# An antibody Fv against a TfoX/Sxy family protein

This site sets a greasy patch of methionines and aromatic rings among lysines and arginines, so a binder must cover hydrophobic surface while accommodating positive charge. The target is a TfoX/Sxy family protein from Actinomycetes, possibly a single domain of it. All structures and binding outcomes here are computed, not measured.

Target: MGDDTADRIRAMLPVPWREKAMFGGLSFMVDDKMLLNVRRGGDLLVRVDPERSEKLVAEHGVAVAEMGAGRSMGPSWLTVPAEQFAGDEQLRVWLDEALAFNRQAVAHPRRRR

Starting Fv: VH: EVQLVESGGGLIQPGGSLRLSCVVSGFTLSDSFISWIRQAPGKGLEWVSVILSGTGAAYADSVKGRFTISRDSSQNTLYLQMNSLRAEDTAVYYCARIFGEIVAWGQGTLVTVSS VL: DIQMTQSPSPLSASVGDRVTITCQASQDISKFLNWYQQKPGKAPKLLIHDATTLEAGVPSRFSGSGSGTDFTFTISSLQPEDIATYYCQQYYSPIPTFGGGTKVEIK

This is the structural model for those sequences.
């Protein structure tokens, strides 16, 4: 059912993106940076501003993501359970958080142009 | 074009320290997942450490507490600080961007730990 | 961590032989598997991603199959330039782990 969540994101993204299969799911790439990953089990891995991480965790009851054997991915990476984006308005909250940080993140200078 | 170039390898005695460098180009270092992967002579590939976009890092159990991965984004350089080196750390050390199917490897730098 | 068990290790074959290498993951990794070729003194080269998809410029004699826990890499007709060590590597996790490698030699 990752396809349903991915279809919702494709319909809602207001910017160009690319998709890459990785990390047990499907990553959406914006400006050559990972925006989020739709996990095989239905959760999202969302890249957020690390300074907002504690607030988002507390406010939404989500958690900092792990990468096996209890290893934290750090505050920029949140695991968002499917119930936290069941409605489109809820999903938009997470897309907006990810897009806001994606715009701030340092991008590689334009190549050969 | 994506390039990774390792340096800093050499001969060191057990218990010594060494810092490896990996200079990258063609992608944004702070937005990438980059690993140190090593290969002992005649042996297979072994993951050593990864640094994530943002603030996360992880280490193989065999090096945890002795090795530290870090980056200086202003210089497009990734580092591996290796302390308390042991004979079993002898290997070619590769810096590799492994981001799903998006893959690039450096040429490697040799670290030899011997009396 | 996800363990990758690769066999055989090593393998000898004649030019023109069909070569088969297997890789087994310690958990279901779907199709998130890379295959690499490494020649002596060189960094590994990616041949196949997503278990089955050939990288651009990779000869069609190379193929990959499988999903879940069991994966197969095949050279349909071994050529002298295929002497190398082959590795599988999972990317189901951000921590990459590798099979032990299969050194392919010509008889």
């Amino acid at each position: 059912m990752g396809d349903d969540t991915a279809d919702r994101i494709r319909a809602m993204l207001p910017v160009p993106w690319r998709e890459k299969a990785m990390f047990g799911g499907l990553s959406f790439m914006v400006d050559d940076k990972m925006l989020l990953n739709v996990r095989r089990g239905g959760d999202l891995l969302v890249r957020v501003d690390p300074e907002r991480s504690e607030k988002l965790v507390a406010e939404h009851g989500v958690a900092v993501a792990e990468m096996g054997a209890g290893r934290s991915m750090g505050p920029s990476w949140l695991t968002v359970p499917a119930e936290q984006f069941a409605g489109d308005e809820q999903l938009r909250v997470w897309l907006d958080e990810a897009l806001a940080f994606n715009r701030q993140a340092v991008a590689h200078p334009r190549r050969r142009r | 074009e994506v390039q990774l170039v390792e340096s800093g390898g050499g001969l060191i005695q057990p218990g010594g320290s060494l810092r490896l460098s990996c200079v990258v180009s063609g992608f944004t270092l702070s937005d990438s997942f980059i690993s140190w992967i090593r290969q002992a002579p005649g042996k297979g590939l072994e993951w050593v450490s990864v640094i994530l976009s943002g603030t996360g890092a992880a280490y193989a159990d065999s090096v945890k507490g002795r090795f530290t991965i870090s980056r200086d984004s202003s210089q497009n350089t990734l580092y591996l600080q290796m302390n308390s080196l042991r004979a079993e750390d002898t290997a070619v050390y590769y810096c590799a961007r492994i981001f799903g199917e998006i893959v690039a490897w450096g040429q490697g730098t040799l670290v030899t730990v011997s009396s | 961590d996800i363990q990758m068990t690769q066999s055989p290790s090593p393998l000898s074959a004649s030019v023109g032989d069909r070569v088969t290498i297997t890789c087994q993951a310690s958990q279901d990794i779907s199709k998130f598997l890379n295959w690499y070729q490494q020649k002596p003194g060189k960094a590994p080269k990616l041949l196949i991603h997503d278990a089955t998809t050939l990288e651009a410029g990779v000869p069609s004699r190379f193929s990959g199959s499988g999903s879940g826990t069991d994966f197969t890499f095949t050279i349909s007709s071994l050529q002298p330039e295929d002497i190398a060590t082959y590795y599988c590597q999972q990317y189901y996790s951000p921590i990459p782990t590798f099979g032990g490698g299969t050194k392919v030699e010509i008889k």

Numbering is sequential along each chain, not by an antibody scheme. Binder residues are marked VH or VL; unmarked residues are the target's. The starting Fv is the first running best.

## 1. VH G26H/F33Y

VH Gly26 has no stable contact, while VH Phe33 lies against Phe23, Met73 and Trp77. Modeling suggests that the mutant loses affinity. VH His26 grazes Arg111, and VH Tyr33 keeps only Phe23. The hydroxyl may suit this greasy pocket poorly, though neither substitution is tested alone.

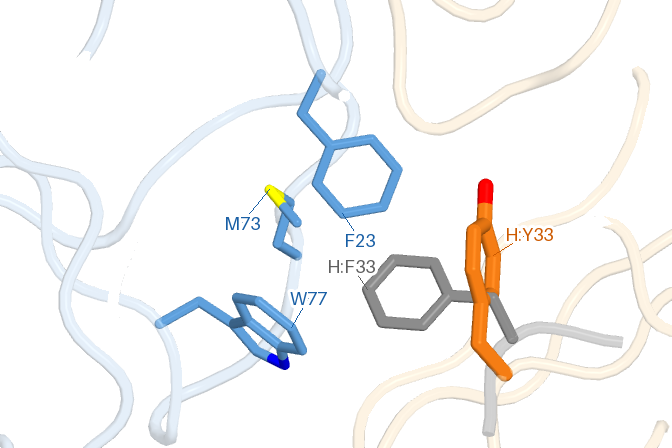
VH F33Y beside Phe23, Met73 and Trp77, with the old side chain gray, the new one orange and target residues blue. Dashes in these pictures mark polar contacts in a single prediction; some don't hold up in repeat predictions, and the text doesn't count them.

## 2. VH S30G / VL D28N

VH Ser30 brushes Arg47, and VL Asp28 forms a salt bridge with Arg40. The pair probably impairs binding severely. VL Asn28 offers Arg40 only a neutral hydrogen bond, and VH Ala58 leaves Arg71. Losing the charge pair is a plausible cause.

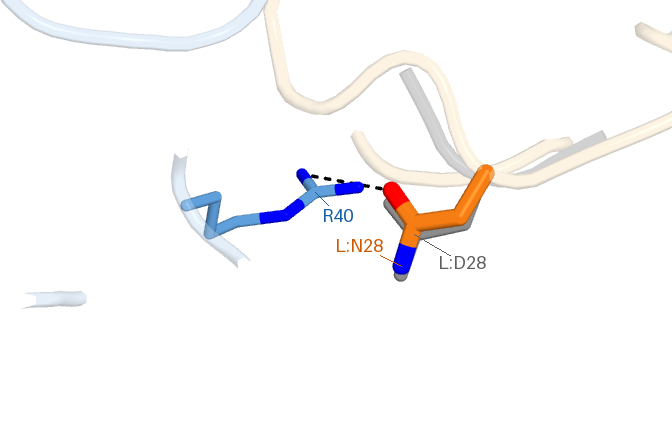
VL D28N beside Arg40.

## 3. VH S53T / VL P94R

VH Ser53 hydrogen-bonds through backbone to Trp77; VL Pro94 rests on Phe23 and Met67. In the model, the substitutions render the Fv far less sticky. No reliable pose emerges, but arginine seems a poor replacement for a rigid, nonpolar ring.

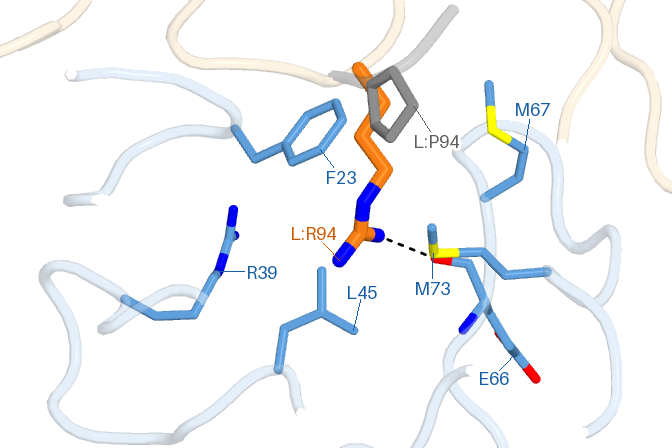
VL P94R with Phe23, Arg39, Met67 and Met73.

## 4. VL S30Y/S93L

VL Ser30 skims Arg40, and VL Ser93 skims Phe23 and Met67. Predicted affinity falls relative to the running best. VL Leu93 makes only glancing contacts. VL Tyr30 lies on Arg40, possibly displacing VL Asp28, whose salt bridge disappears.

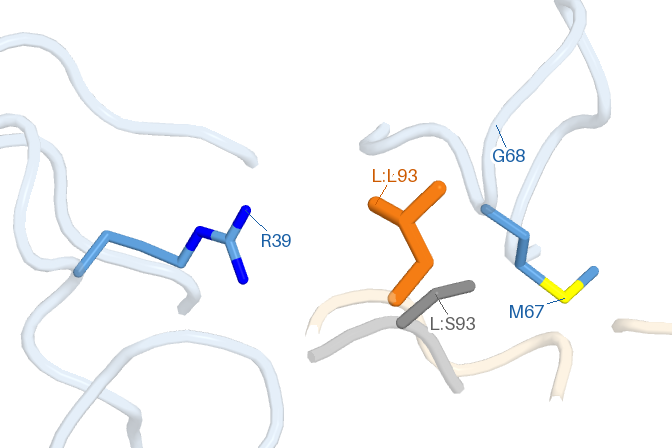
VL S93L near Arg39, Met67 and Gly68.

## 5. VH L52D/S53K

VH Leu52 contacts Met67 and Met73, next to the bond from VH Ser53 to Trp77. Applied to the running best, the pair is predicted to disfavor binding strongly. The model cannot place the mutant with confidence. Burying a carboxylate against methionines would likely be costly, as might lysine near Arg47.

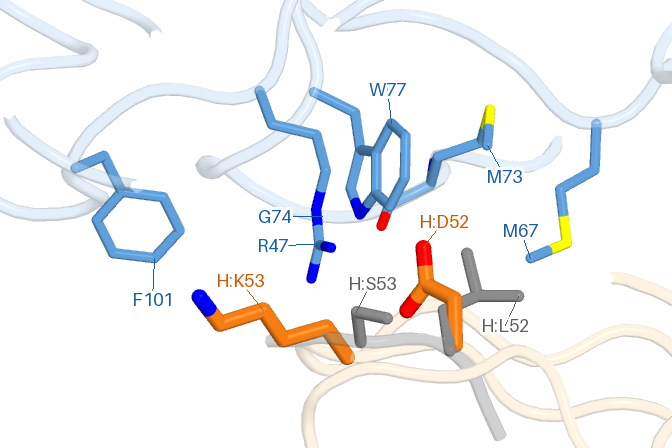
VH L52D/S53K with Arg47, Met67, Met73 and Trp77.

## 6. VH S30R / VL D28E

VH Ser30 lightly touches Arg47, and VL Asp28 pairs with Arg40. Modeling suggests that the Fv loses affinity. Yet VL Glu28 keeps the salt bridge, VH Arg30 reaches His108, and new hydrogen bonds form to Arg40 and the Met67 backbone. These contacts do not explain the loss.

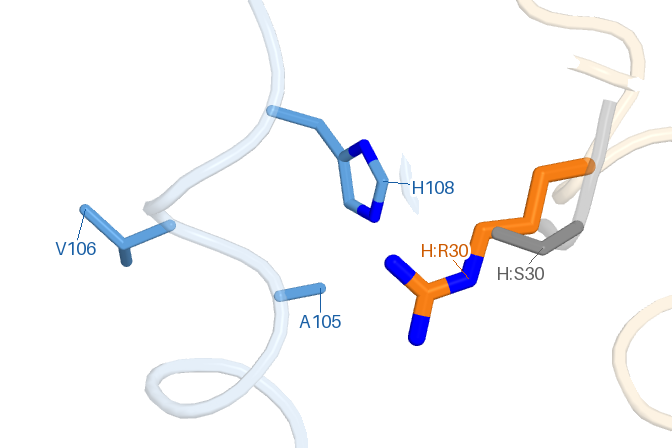
VH S30R near Ala105, Val106 and His108.

## 7. VH A57I/Y59L

VH Ala57 grazes Met67 and Ser72, while VH Tyr59 has a backbone hydrogen bond with Arg71. The substitutions probably make little difference to binding and are not kept. VH Leu59 loses that bond and VH Ala58 slips off Arg71, but VH Thr55 meets Pro75, perhaps compensating.

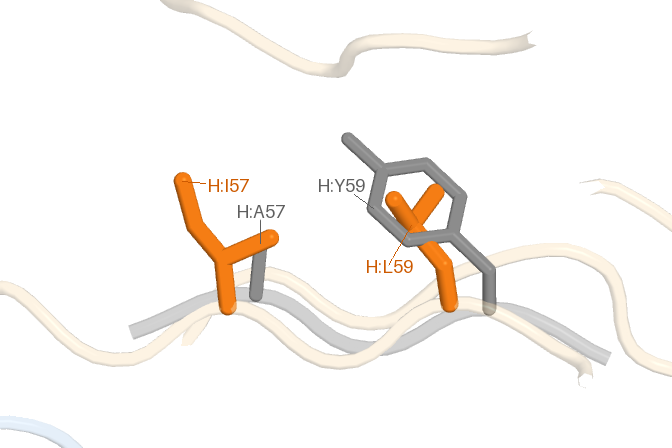
VH A57I/Y59L, with no target residue close enough to draw.

## 8. VH F99W / VL S93M

VH Phe99 nestles against Met22, Phe23 and Met29; VL Ser93 brushes Phe23 and Met67. The modeled mutant is less sticky toward the target. VL Met93 settles on Met67, but VH Trp99 trades Met22 and Phe23 for Lys20, suggesting that the larger ring fits poorly.

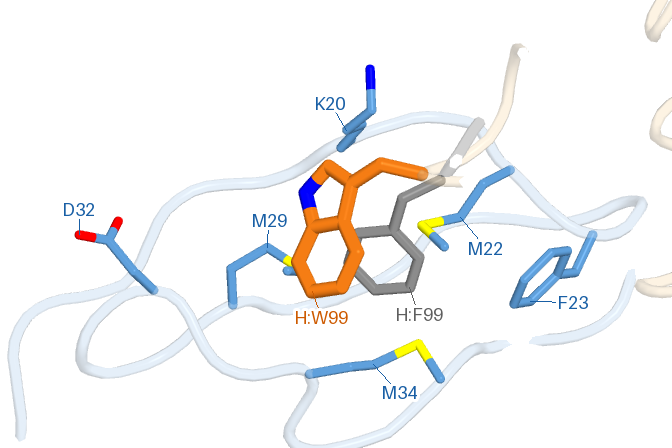
VH F99W among Lys20, Met22, Phe23 and Met29.

## 9. VL Y91W/I95A

VL Tyr91 covers Met22 and bonds backbone to backbone with Phe23; VL Ile95 touches Met67 and Arg71. For this mutant, computed affinity falls steeply. Its pose is uncertain, so crowding by tryptophan and a gap left by alanine are only candidate explanations.

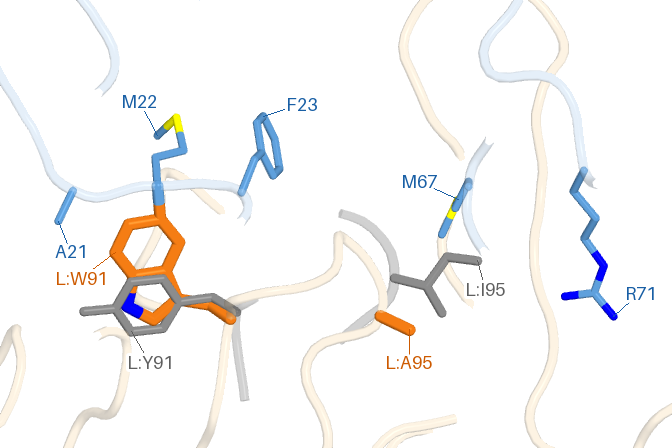
VL Y91W/I95A with Met22, Phe23, Met67 and Arg71.

## 10. VH F99G / VL K31Y

VH Phe99 sits on Met22, Phe23 and Met29, whereas VL Lys31 has no steady partner. Applied together, the substitutions are expected to disfavor binding heavily. No dependable complex forms in the model, likely because glycine leaves the hydrophobic patch uncovered.

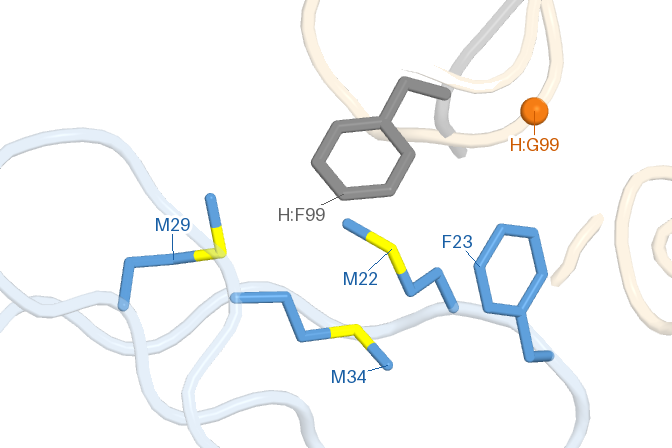
VH F99G laid onto the earlier design's pose, with Met22, Phe23 and Met29.

## 11. VH L52V / VL Y92K

VH Leu52 touches Met67 and Met73; VL Tyr92 lies over Gly24 and shares a backbone hydrogen bond with it. Modeling suggests a large loss of affinity. The pose is unresolved. Lysine may cover Gly24 less well than a flat ring, or valine's branching may interfere.

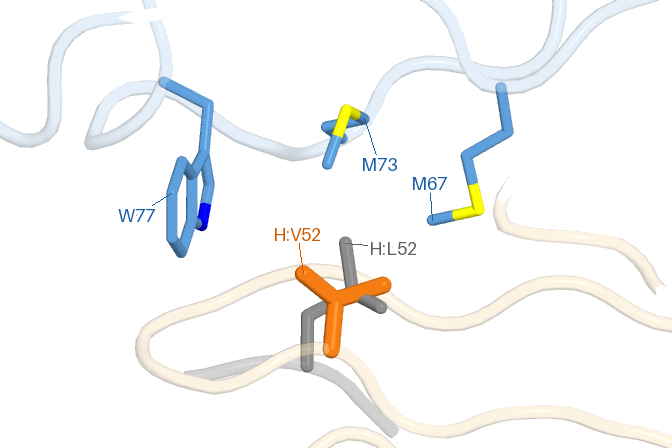
VH L52V beside Met67, Met73 and Trp77.

## 12. VH G54K / VL D28N

VH Gly54 just reaches Ser76, and VL Asp28 pairs with Arg40. This combination probably impairs binding greatly. It yields no trustworthy pose. Both mutants carrying VL D28N fare badly, which implicates the lost charge without isolating it.

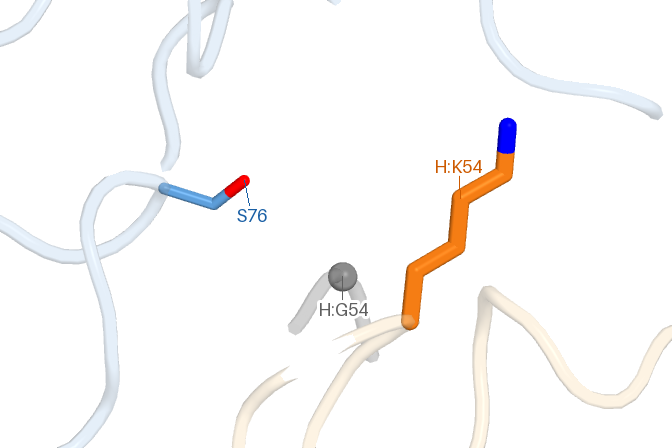
VH G54K laid onto the earlier design's pose, near Ser76.

## 13. VH L52M / VL P94K

VH Leu52 and VL Pro94 share Met67 and also touch Met73 and Phe23, respectively. The substitutions are predicted to leave the Fv much less sticky. Placement is again unreliable. As in mutant 3, a cation replaces VL Pro94, possibly clashing with the nonpolar surface and nearby Arg39.

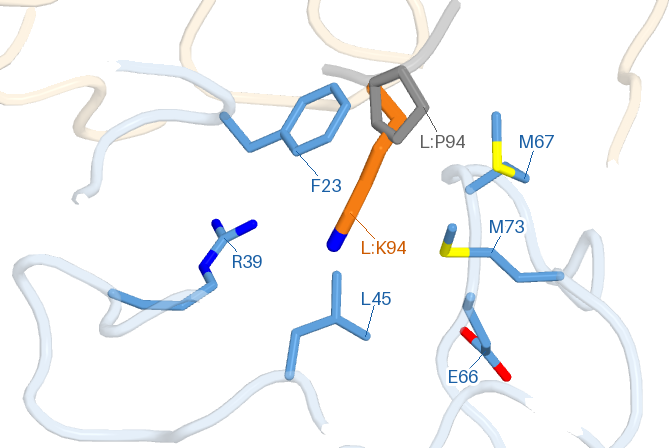
VL P94K with Phe23, Arg39, Met67 and Met73.

## 14. VH L52A/E101L

VH Leu52 spans Met67 and Met73, and VH Glu101 forms a salt bridge with Lys20. Predicted affinity rises, and this mutant becomes the running best.

VH Ala52 keeps only Met73. VH Leu101 lies against Arg18, Met29 and Asp32, it and VH Gly100 make backbone hydrogen bonds with Lys20, and VH Arg97 pairs with Asp32. Meanwhile VH Trp47 and VH Asp61 release Arg71, and VH Phe99 leaves Met29. Removing an acid near Asp32 may let the loop settle closer, though the alanine could also contribute.

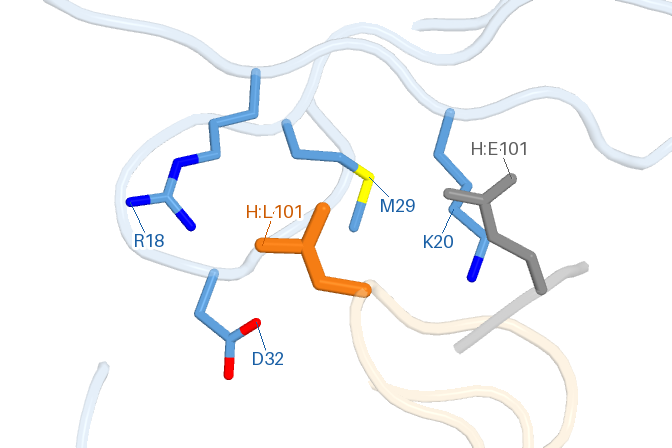
VH E101L with Arg18, Lys20, Met29 and Asp32, the old binder laid onto the new pose.

## 15. VH D31N / VL S30D

VH Asp31 leans on Lys33 and Arg47, forming a salt bridge with the latter; VL Ser30 skims Arg40. Applied to the running best, the pair is predicted to favor binding, and both substitutions carry forward.

VH Asn31 keeps Lys33 and hydrogen-bonds to Arg47 and the Ala105 backbone, which an amide can do by both donating and accepting. VL Asp30 adds a salt bridge to Arg40, while VH Leu101 loses Asp32. Either new polar contact could explain the gain.

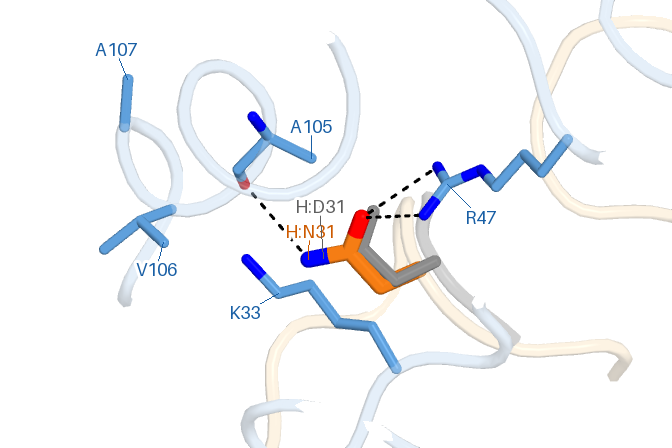
VH D31N with Lys33, Arg47, Ala105 and Val106.

## 16. VH T28S / VL Y91D

VH Thr28 has no lasting contact; VL Tyr91 covers Met22 and bonds to the Phe23 backbone. Modeling suggests that the Fv gains affinity, making this the running best.

VH Ser28 touches Ala107 and hydrogen-bonds to its backbone, and VH Asn31 bonds to the Val106 backbone. VL Asp91 gives up Met22 but keeps the Phe23 bond, while VL Asp30 loses its salt bridge. The closer hold on the target's C-terminal segment may outweigh those losses.

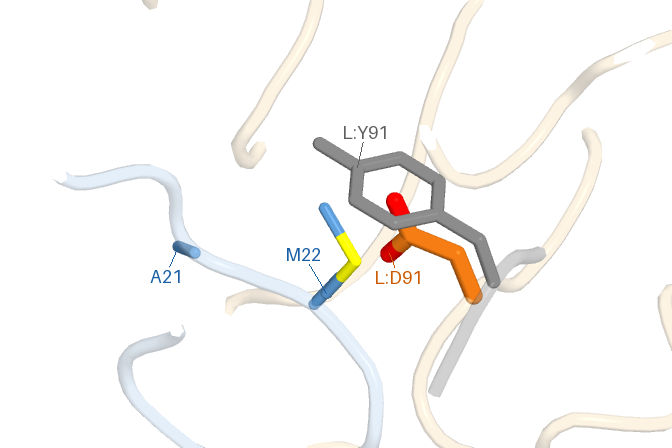
VL Y91D beside Ala21 and Met22.

## What the target wants

The best design combines VH T28S/D31N/L52A/E101L with VL S30D/Y91D. It has a confidently modeled interface and is predicted to bind far better than the start.

Final Fv: VH: EVQLVESGGGLIQPGGSLRLSCVVSGFSLSNSFISWIRQAPGKGLEWVSVIASGTGAAYADSVKGRFTISRDSSQNTLYLQMNSLRAEDTAVYYCARIFGLIVAWGQGTLVTVSS VL: DIQMTQSPSPLSASVGDRVTITCQASQDIDKFLNWYQQKPGKAPKLLIHDATTLEAGVPSRFSGSGSGTDFTFTISSLQPEDIATYYCQQDYSPIPTFGGGTKVEIK

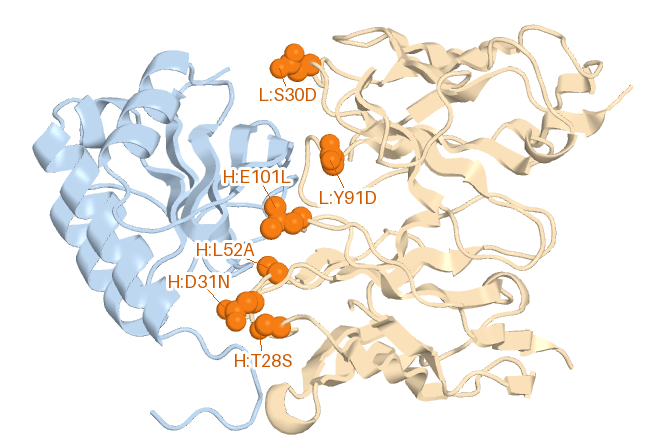
The final complex, target pale blue and binder pale orange, with side chains that differ from the start as orange spheres.

The predictions favor nonpolar cover for the patch around Phe23: phenylalanine at VH 33 and 99, with VL Phe32, VL Pro94 and VL Ile95. Backbone bonds from VL 91 and 92 hold Phe23 and Gly24; a ring is dispensable at VL 91, while tyrosine is retained at VL 92.

Around that patch, they favor aspartate at VL 28 for Arg40, serine at VH 53 for Trp77, and leucine at VH 101 for Arg18 and Met29, alongside alanine at VH 52 and arginine at VH 97 for Asp32. Small polar side chains at VH 28 and 31 suit the backbone of Val106 and Ala107.

They argue against cations at VL 94, charges at VH 52 and 53, glycine or tryptophan at VH 99, and neutralizing VL Asp28. Because every mutant changes two positions, each single-position preference remains an inference.